# A nanobody against a Legionella hemerythrin-like protein

The binder covers a mostly helical surface, along with a short adjoining loop, on a hemerythrin-like domain-containing protein from Legionella. The structures here are predicted, and every outcome is computed from their interfaces rather than measured.

Target sequence: MSIYTFIKKDHRNVEELLAKIEKLEYDQIELRNDLFNKLQAKILVHSKAEEKIFYSPLQRFSLTEEEIKHAKEEHAKVEHMLERLSDSSLNGAGWFHLFTTMAATIRHHIREEESQIFEDAEVELSSEKAQEMEIAMKNEERKIEHNIHPHMR

Starting nanobody: QVQLQESGGGLVQPGGSLRLSCAASGRTFEILLASWFRQAPGKEREFVATANLVGPRPFYADSVQGRFTVSRDNAKNTVYLQMNSLKPEDTAVYYCAILASSPYGPLEDYWGQGTQVTVSS

Co-folded model of the target and the binder:
Amino acid sequence: MSIYTFIKKDHRNVEELLAKIEKLEYDQIELRNDLFNKLQAKILVHSKAEEKIFYSPLQRFSLTEEEIKHAKEEHAKVEHMLERLSDSSLNGAGWFHLFTTMAATIRHHIREEESQIFEDAEVELSSEKAQEMEIAMKNEERKIEHNIHPHMR
Amino acid sequence: QVQLQESGGGLVQPGGSLRLSCAASGRTFEILLASWFRQAPGKEREFVATANLVGPRPFYADSVQGRFTVSRDNAKNTVYLQMNSLKPEDTAVYYCAILASSPYGPLEDYWGQGTQVTVSS
């Protein structure tokens, strides 16, 4: 199991949640909020662990430096949109428009990461290092999840 | 970079129909999202519709749901807004906006100059 397979698995979970929310009707507010809370938690856990474990080492190589800088900017844009979507004053068409904008940004980020960034990362990282990163990524996600949901099983 | 040209606006009676077009030209990369906005005189610009090009379905503001349909012709790099059952409150300047990027480039919003739609009895 490698860091690349681990990150892809997280991305599939995020994409599934995006699709579920996009199919909702405007009046399904309770289901929307439940799914959105799960999505927000998954995105924040994933992006923070990814920046620490995967991006930080890659940002040191000239081949990947600019790609990682761009990817971190996309993480920040998504985090800002998540904060706005959590605002209780946003509703109906306004909420779904912002959500759709965020979803497009996330899908763009995922596609660029799984193609160009992974390809270039494989040039710089050995398969042994990628396996070590997978373990570190899993542990970091657990740590972050505990901080968000203390005393939950 | 990318240039957007809206067309298809005009004067129409209530109950009538119009089809707006938004043609993208120039250095074209990938269009991720295409949206329509409108602005009536003295009002703020408001969302109308989104062609979600990478998601499962388009999305519409409540005020136009069931009357407006957004679509895309991939071969022409053009986005359309079919507006049926038009009402006087639909009178506005309609703007096309796209979210697009080059490979590993930033996501950027591009806006057209707008096209006037007037619904008058």

Numbering runs sequentially along each chain, without an antibody scheme. Every edit is on the binder, and each step is compared with the running best, initially the starting nanobody.

## The CDR loops across the target face

Step 1 combines R57T, S101R and Y104H. In CDR2, R57 hydrogen-bonds to the backbone of target L24. In CDR3, S101 grazes target H108 and Y104 rests on target Q116. The variant comes out behind in the prediction. Its placement is too uncertain to read contacts or single out an edit.

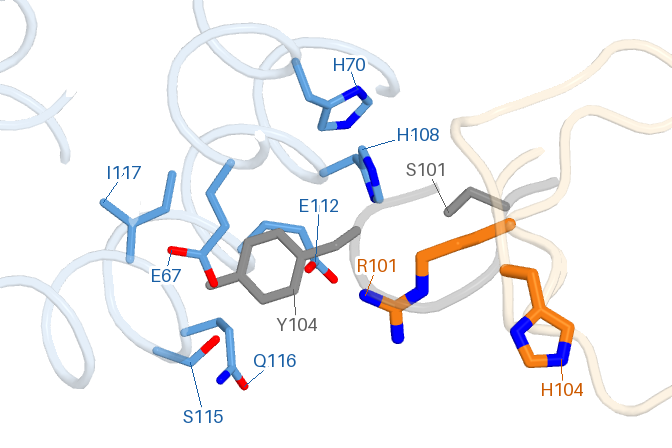
Y104H and S101R, laid onto the earlier design's pose near target H70, H108, E112 and Q116, with old side chains gray, new ones orange and target residues blue. Throughout, dashed lines are the polar contacts of just the one model drawn; the text goes by what most predictions agree on, which may be fewer bonds.

Step 2 makes Y104I alone, replacing the ring that lies against target Q116. Predicted binding is about the same, and the running best stays. The isoleucine only brushes target H70, which suggests that the Q116 contact contributes little.

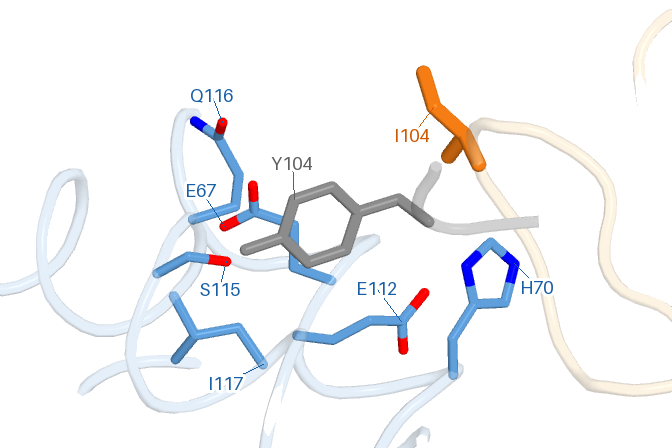
Y104I near target H70, E112 and Q116.

Step 3 brings together P56H, G105N and L107Y. P56 in CDR2 sits against target E22. In CDR3, G105 skims target H70 and H108, while L107 lies on target T105 and H108. This design is predicted to bind more weakly and has no reliable pose. Larger side chains may crowd the interface, but their effects cannot be separated.

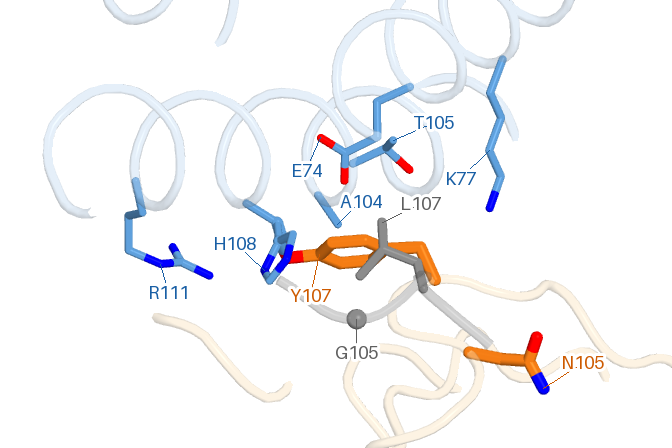
L107Y and G105N near target K77, T105 and H108.

Step 4 tries E30M, L33F and F59Y. In CDR1, E30 forms a salt bridge with target R111, and L33 covers target T100 and T101. F59 in CDR2 nestles among target Y26, A93, F96 and H97. The prediction puts the variant behind. With no dependable model of the complex, the cause stays open.

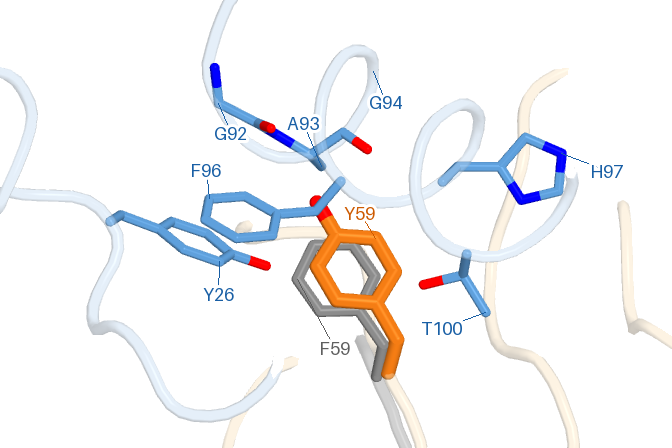
F59Y, laid onto the earlier design's pose beside target Y26, A93, F96 and H97.

## Around the target's arginines

Step 5 is V54E in CDR2, where the valine makes only glancing contact with target R107 and R111. The variant is predicted to bind far more tightly and becomes the running best. E54 forms a salt bridge with R111, and binder P56 gains contact with target K23. The likely reason is that a carboxylate complements this positive patch as valine cannot.

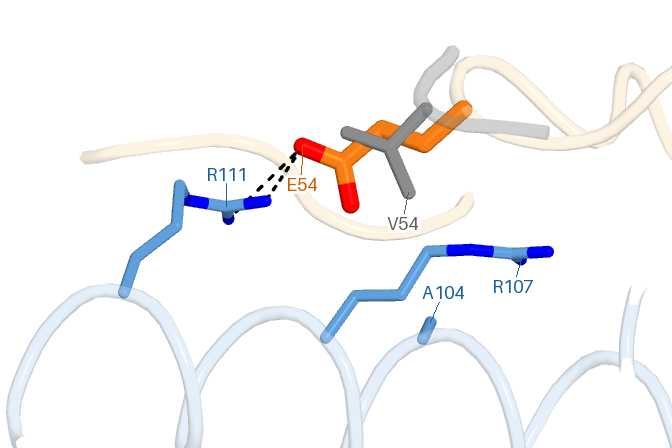
V54E beside target A104, R107 and R111.

Step 6 combines E30R, N52S and L99Y. E30 pairs with target R111, N52 in CDR2 leans on target T100, and L99 in CDR3 hardly reaches target T101, A104 and T105. The design comes out ahead in the prediction, and all three edits carry forward.

Y99 now lies against target K77 and T101 and hydrogen-bonds to target T105, while binder L32 gains contact with target A104. These gains may outweigh the apparent costs: R30 puts a positive charge against R111, S52 scarcely meets T100, and binder T50 loses a hydrogen bond to target H97. No single edit can take the credit.

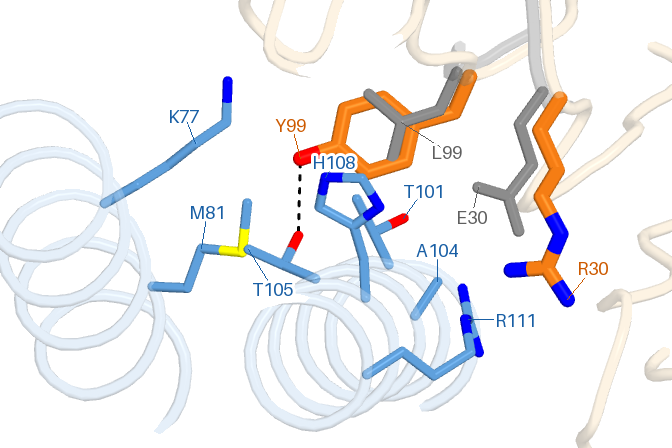
L99Y and E30R near target K77, T101, T105 and R111.

## CDR3 and the edge of the interface

Step 7 makes D109T, at a CDR3 position with no consistent contact with the target. Tighter binding is predicted, so this becomes the running best. T109 also stays clear of the target, though binder Y99 adds contact with target A104. The effect may be indirect, through loop shape or charge, and the contacts do not settle it.

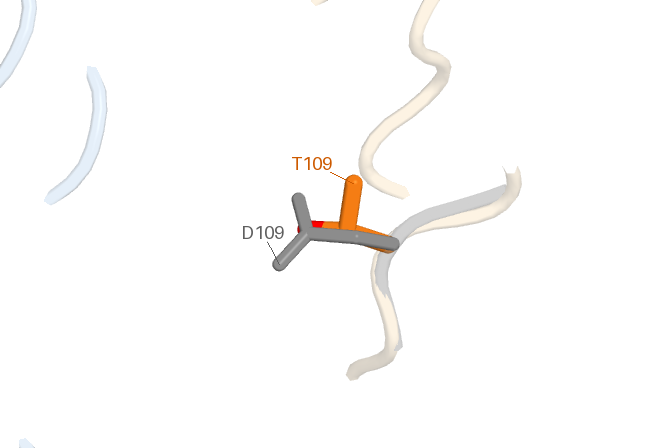
D109T, with no target residue close enough to be drawn.

Step 8 is S101Y, replacing the serine that grazes target H108. It comes out behind in the prediction. Yet the new ring rests on H108, and binder S35 gains a hydrogen bond to target H97. These added contacts do not explain the loss, though a bulky residue might disturb how CDR3 sits.

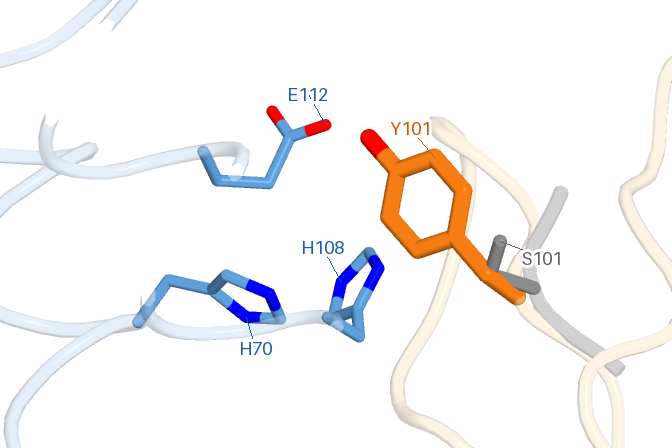
S101Y near target H70, H108 and E112.

## CDR1, CDR2 and the target's loop

Step 9 combines L32F, P56V and R57K. L32 in CDR1 lies on target A104 and H108, P56 meets target E22 and K23, and R57 hydrogen-bonds to the backbone of target E22 and L24. The variant is predicted to bind far more weakly.

F32 keeps the leucine's partners, but V56 loses K23, and K57 trades the backbone bonds for a salt bridge with target E25. Binder F59 loses contact with target E22, while binder T50 regains its bond to target H97. A looser CDR2 grip is a plausible cause, although no edit is isolated.

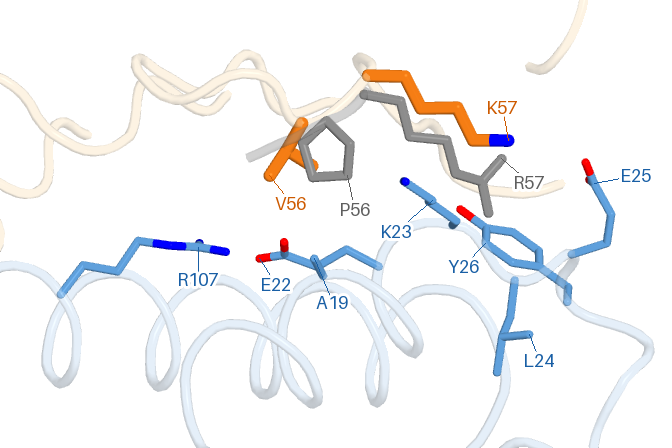
R57K and P56V beside target E22, K23, L24 and E25.

Step 10 tries L32V, L33D and F59L. L32 touches target A104 and H108, L33 covers target T100 and T101, and F59 contacts target E22, Y26 and F96. Weaker binding is predicted.

V32 no longer reaches H108, D33 only skims the helix, and L59 loses E22. Elsewhere, binder E54 adds a salt bridge to target R107, binder R57 moves a backbone bond from target E22 to K23, and binder Y99 loses target K77. Thinner nonpolar packing may account for the combined result.

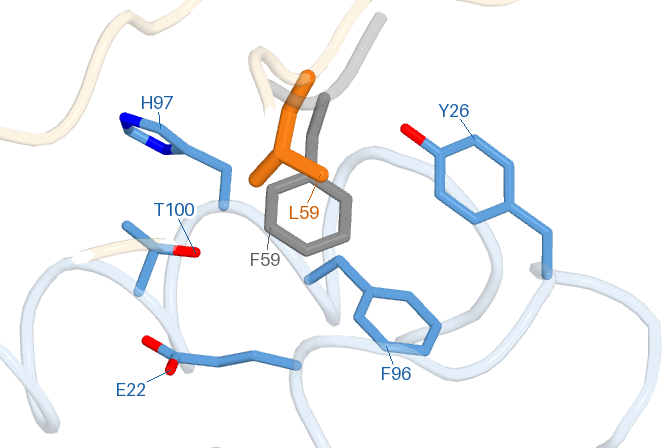
F59L among target E22, Y26, F96 and H97.

## Along the target's central contact helix

Step 11 makes S101R alone, again at the serine just touching target H108. This variant falls far behind in the prediction. R101 forms a salt bridge with target E112, and binder S35 and D62 gain contacts with target H97 and Y26, respectively. However, binder R57 and F59 both lose target E22. Taken with S101Y, this suggests that a large side chain here shifts the binder's seating.

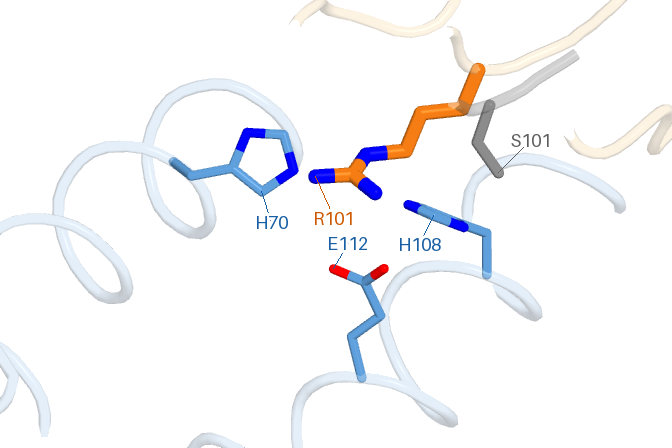
S101R near target H70, H108 and E112.

Step 12 is Y99D. The tyrosine lies across target K77, T101 and A104 and hydrogen-bonds to target T105. The design is predicted to bind far more weakly. D99 holds no lasting contact, and a new backbone hydrogen bond from binder G105 to target H108 does not compensate. Tyrosine probably supplies reach and surface that aspartate lacks, as does the original leucine to a lesser degree.

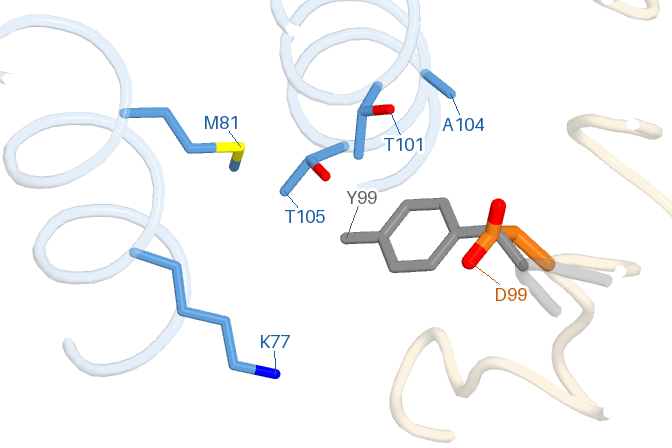
Y99D near target K77, T101, A104 and T105.

Step 13 makes E54Y, replacing the glutamate that rests on target R107 and pairs with target R111. The prediction places it far behind. Y54 touches both arginines and hydrogen-bonds to R111, but it cannot form a salt bridge. Since neutral valine also trails glutamate, the negative charge appears to be what matters.

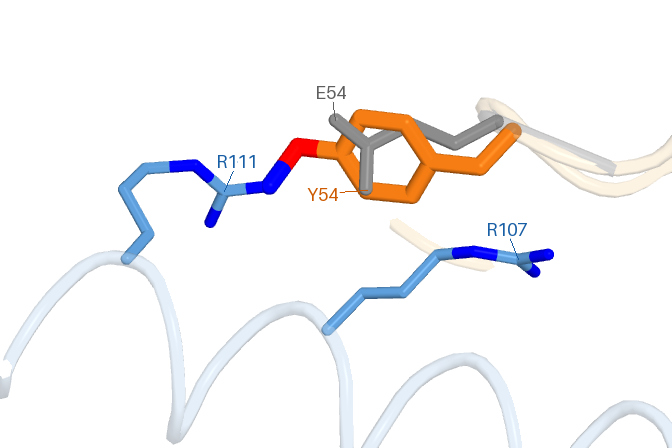
E54Y beside target R107 and R111.

Step 14 combines L32Q, F59S and Y99A. L32 contacts target A104 and H108, F59 contacts target E22, Y26 and F96, and Y99 spans target K77, T101, A104 and T105. Much weaker binding is predicted, and the model cannot place the binder reliably. Removing nonpolar surface from all three loops is a likely cause, with each edit's share unknown.

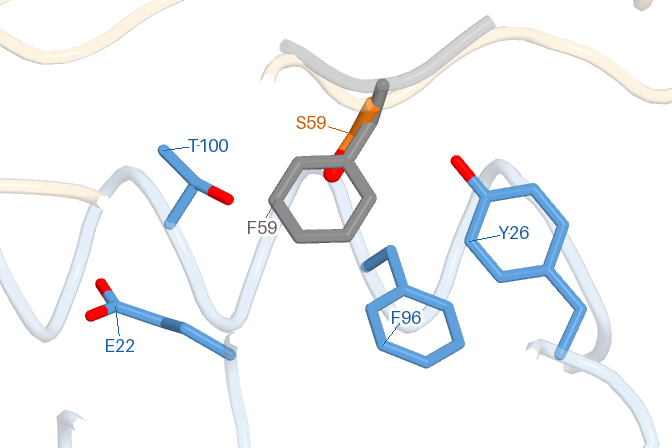
F59S near target E22, Y26 and F96.

Step 15 combines L33V, L53V and Y104R. L33 covers target T100 and T101, whereas L53 in CDR2 and Y104 have no persistent target contact in the running best. The variant comes out ahead in the prediction, and the edits are kept. V33 retains only T100, and neither V53 nor R104 engages the target. The contacts leave this gain unexplained.

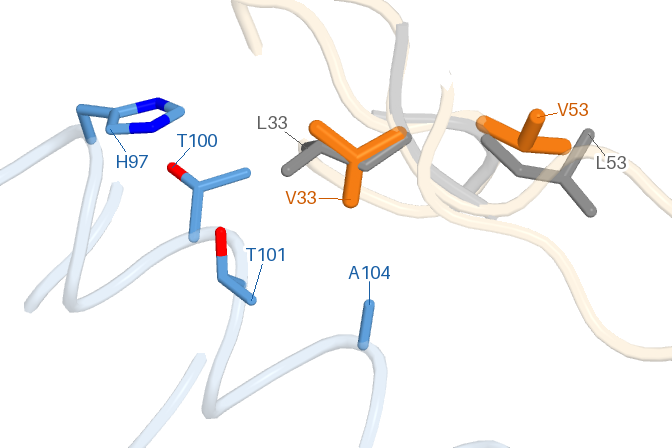
L33V and L53V near target H97, T100, T101 and A104.

## The whole interface

The step 15 design is the best overall. It carries E30R, L33V, N52S, L53V, V54E, L99Y, Y104R and D109T, and is predicted to bind far more tightly than the start, with a confidently modelled interface.

Final nanobody: QVQLQESGGGLVQPGGSLRLSCAASGRTFRILVASWFRQAPGKEREFVATASVEGPRPFYADSVQGRFTVSRDNAKNTVYLQMNSLKPEDTAVYYCAIYASSPRGPLETYWGQGTQVTVSS

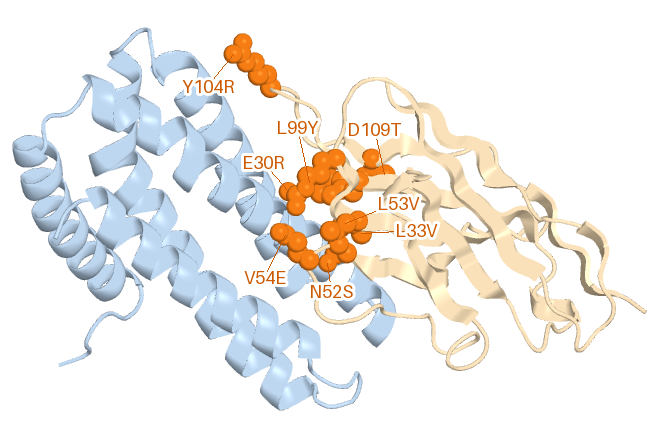
The final complex, with the target pale blue, the binder pale orange and side chains that differ from the start as orange spheres.

## What this target wants

The predictions most clearly favor two binder residues: glutamate at 54, facing target R107 and R111, and tyrosine at 99, lying against target K77 and T101 with a hydrogen bond to T105. They also favor a small residue at binder position 101, where serine does better than tyrosine or arginine.

Evidence for the remaining contacts is less direct, because those positions change only in groups or not at all. In the modelled complex, binder P56, R57, F59 and Y60 hold the target's E22 to Y26 stretch through close packing and backbone hydrogen bonds. Binder F37, F47 and T50 surround target H97. Aliphatic side chains at binder 32, 33 and 107 cover the helix from target T100 to H108. Binder position 104 appears tolerant, and threonine is preferred to aspartate at 109 despite making no direct contact.

The predictions argue against neutralizing binder position 54, shortening 99, enlarging 101 or stripping nonpolar surface from several loops at once. A new salt bridge is no guarantee of tighter predicted binding, particularly when it comes with lost contacts along the target's loop.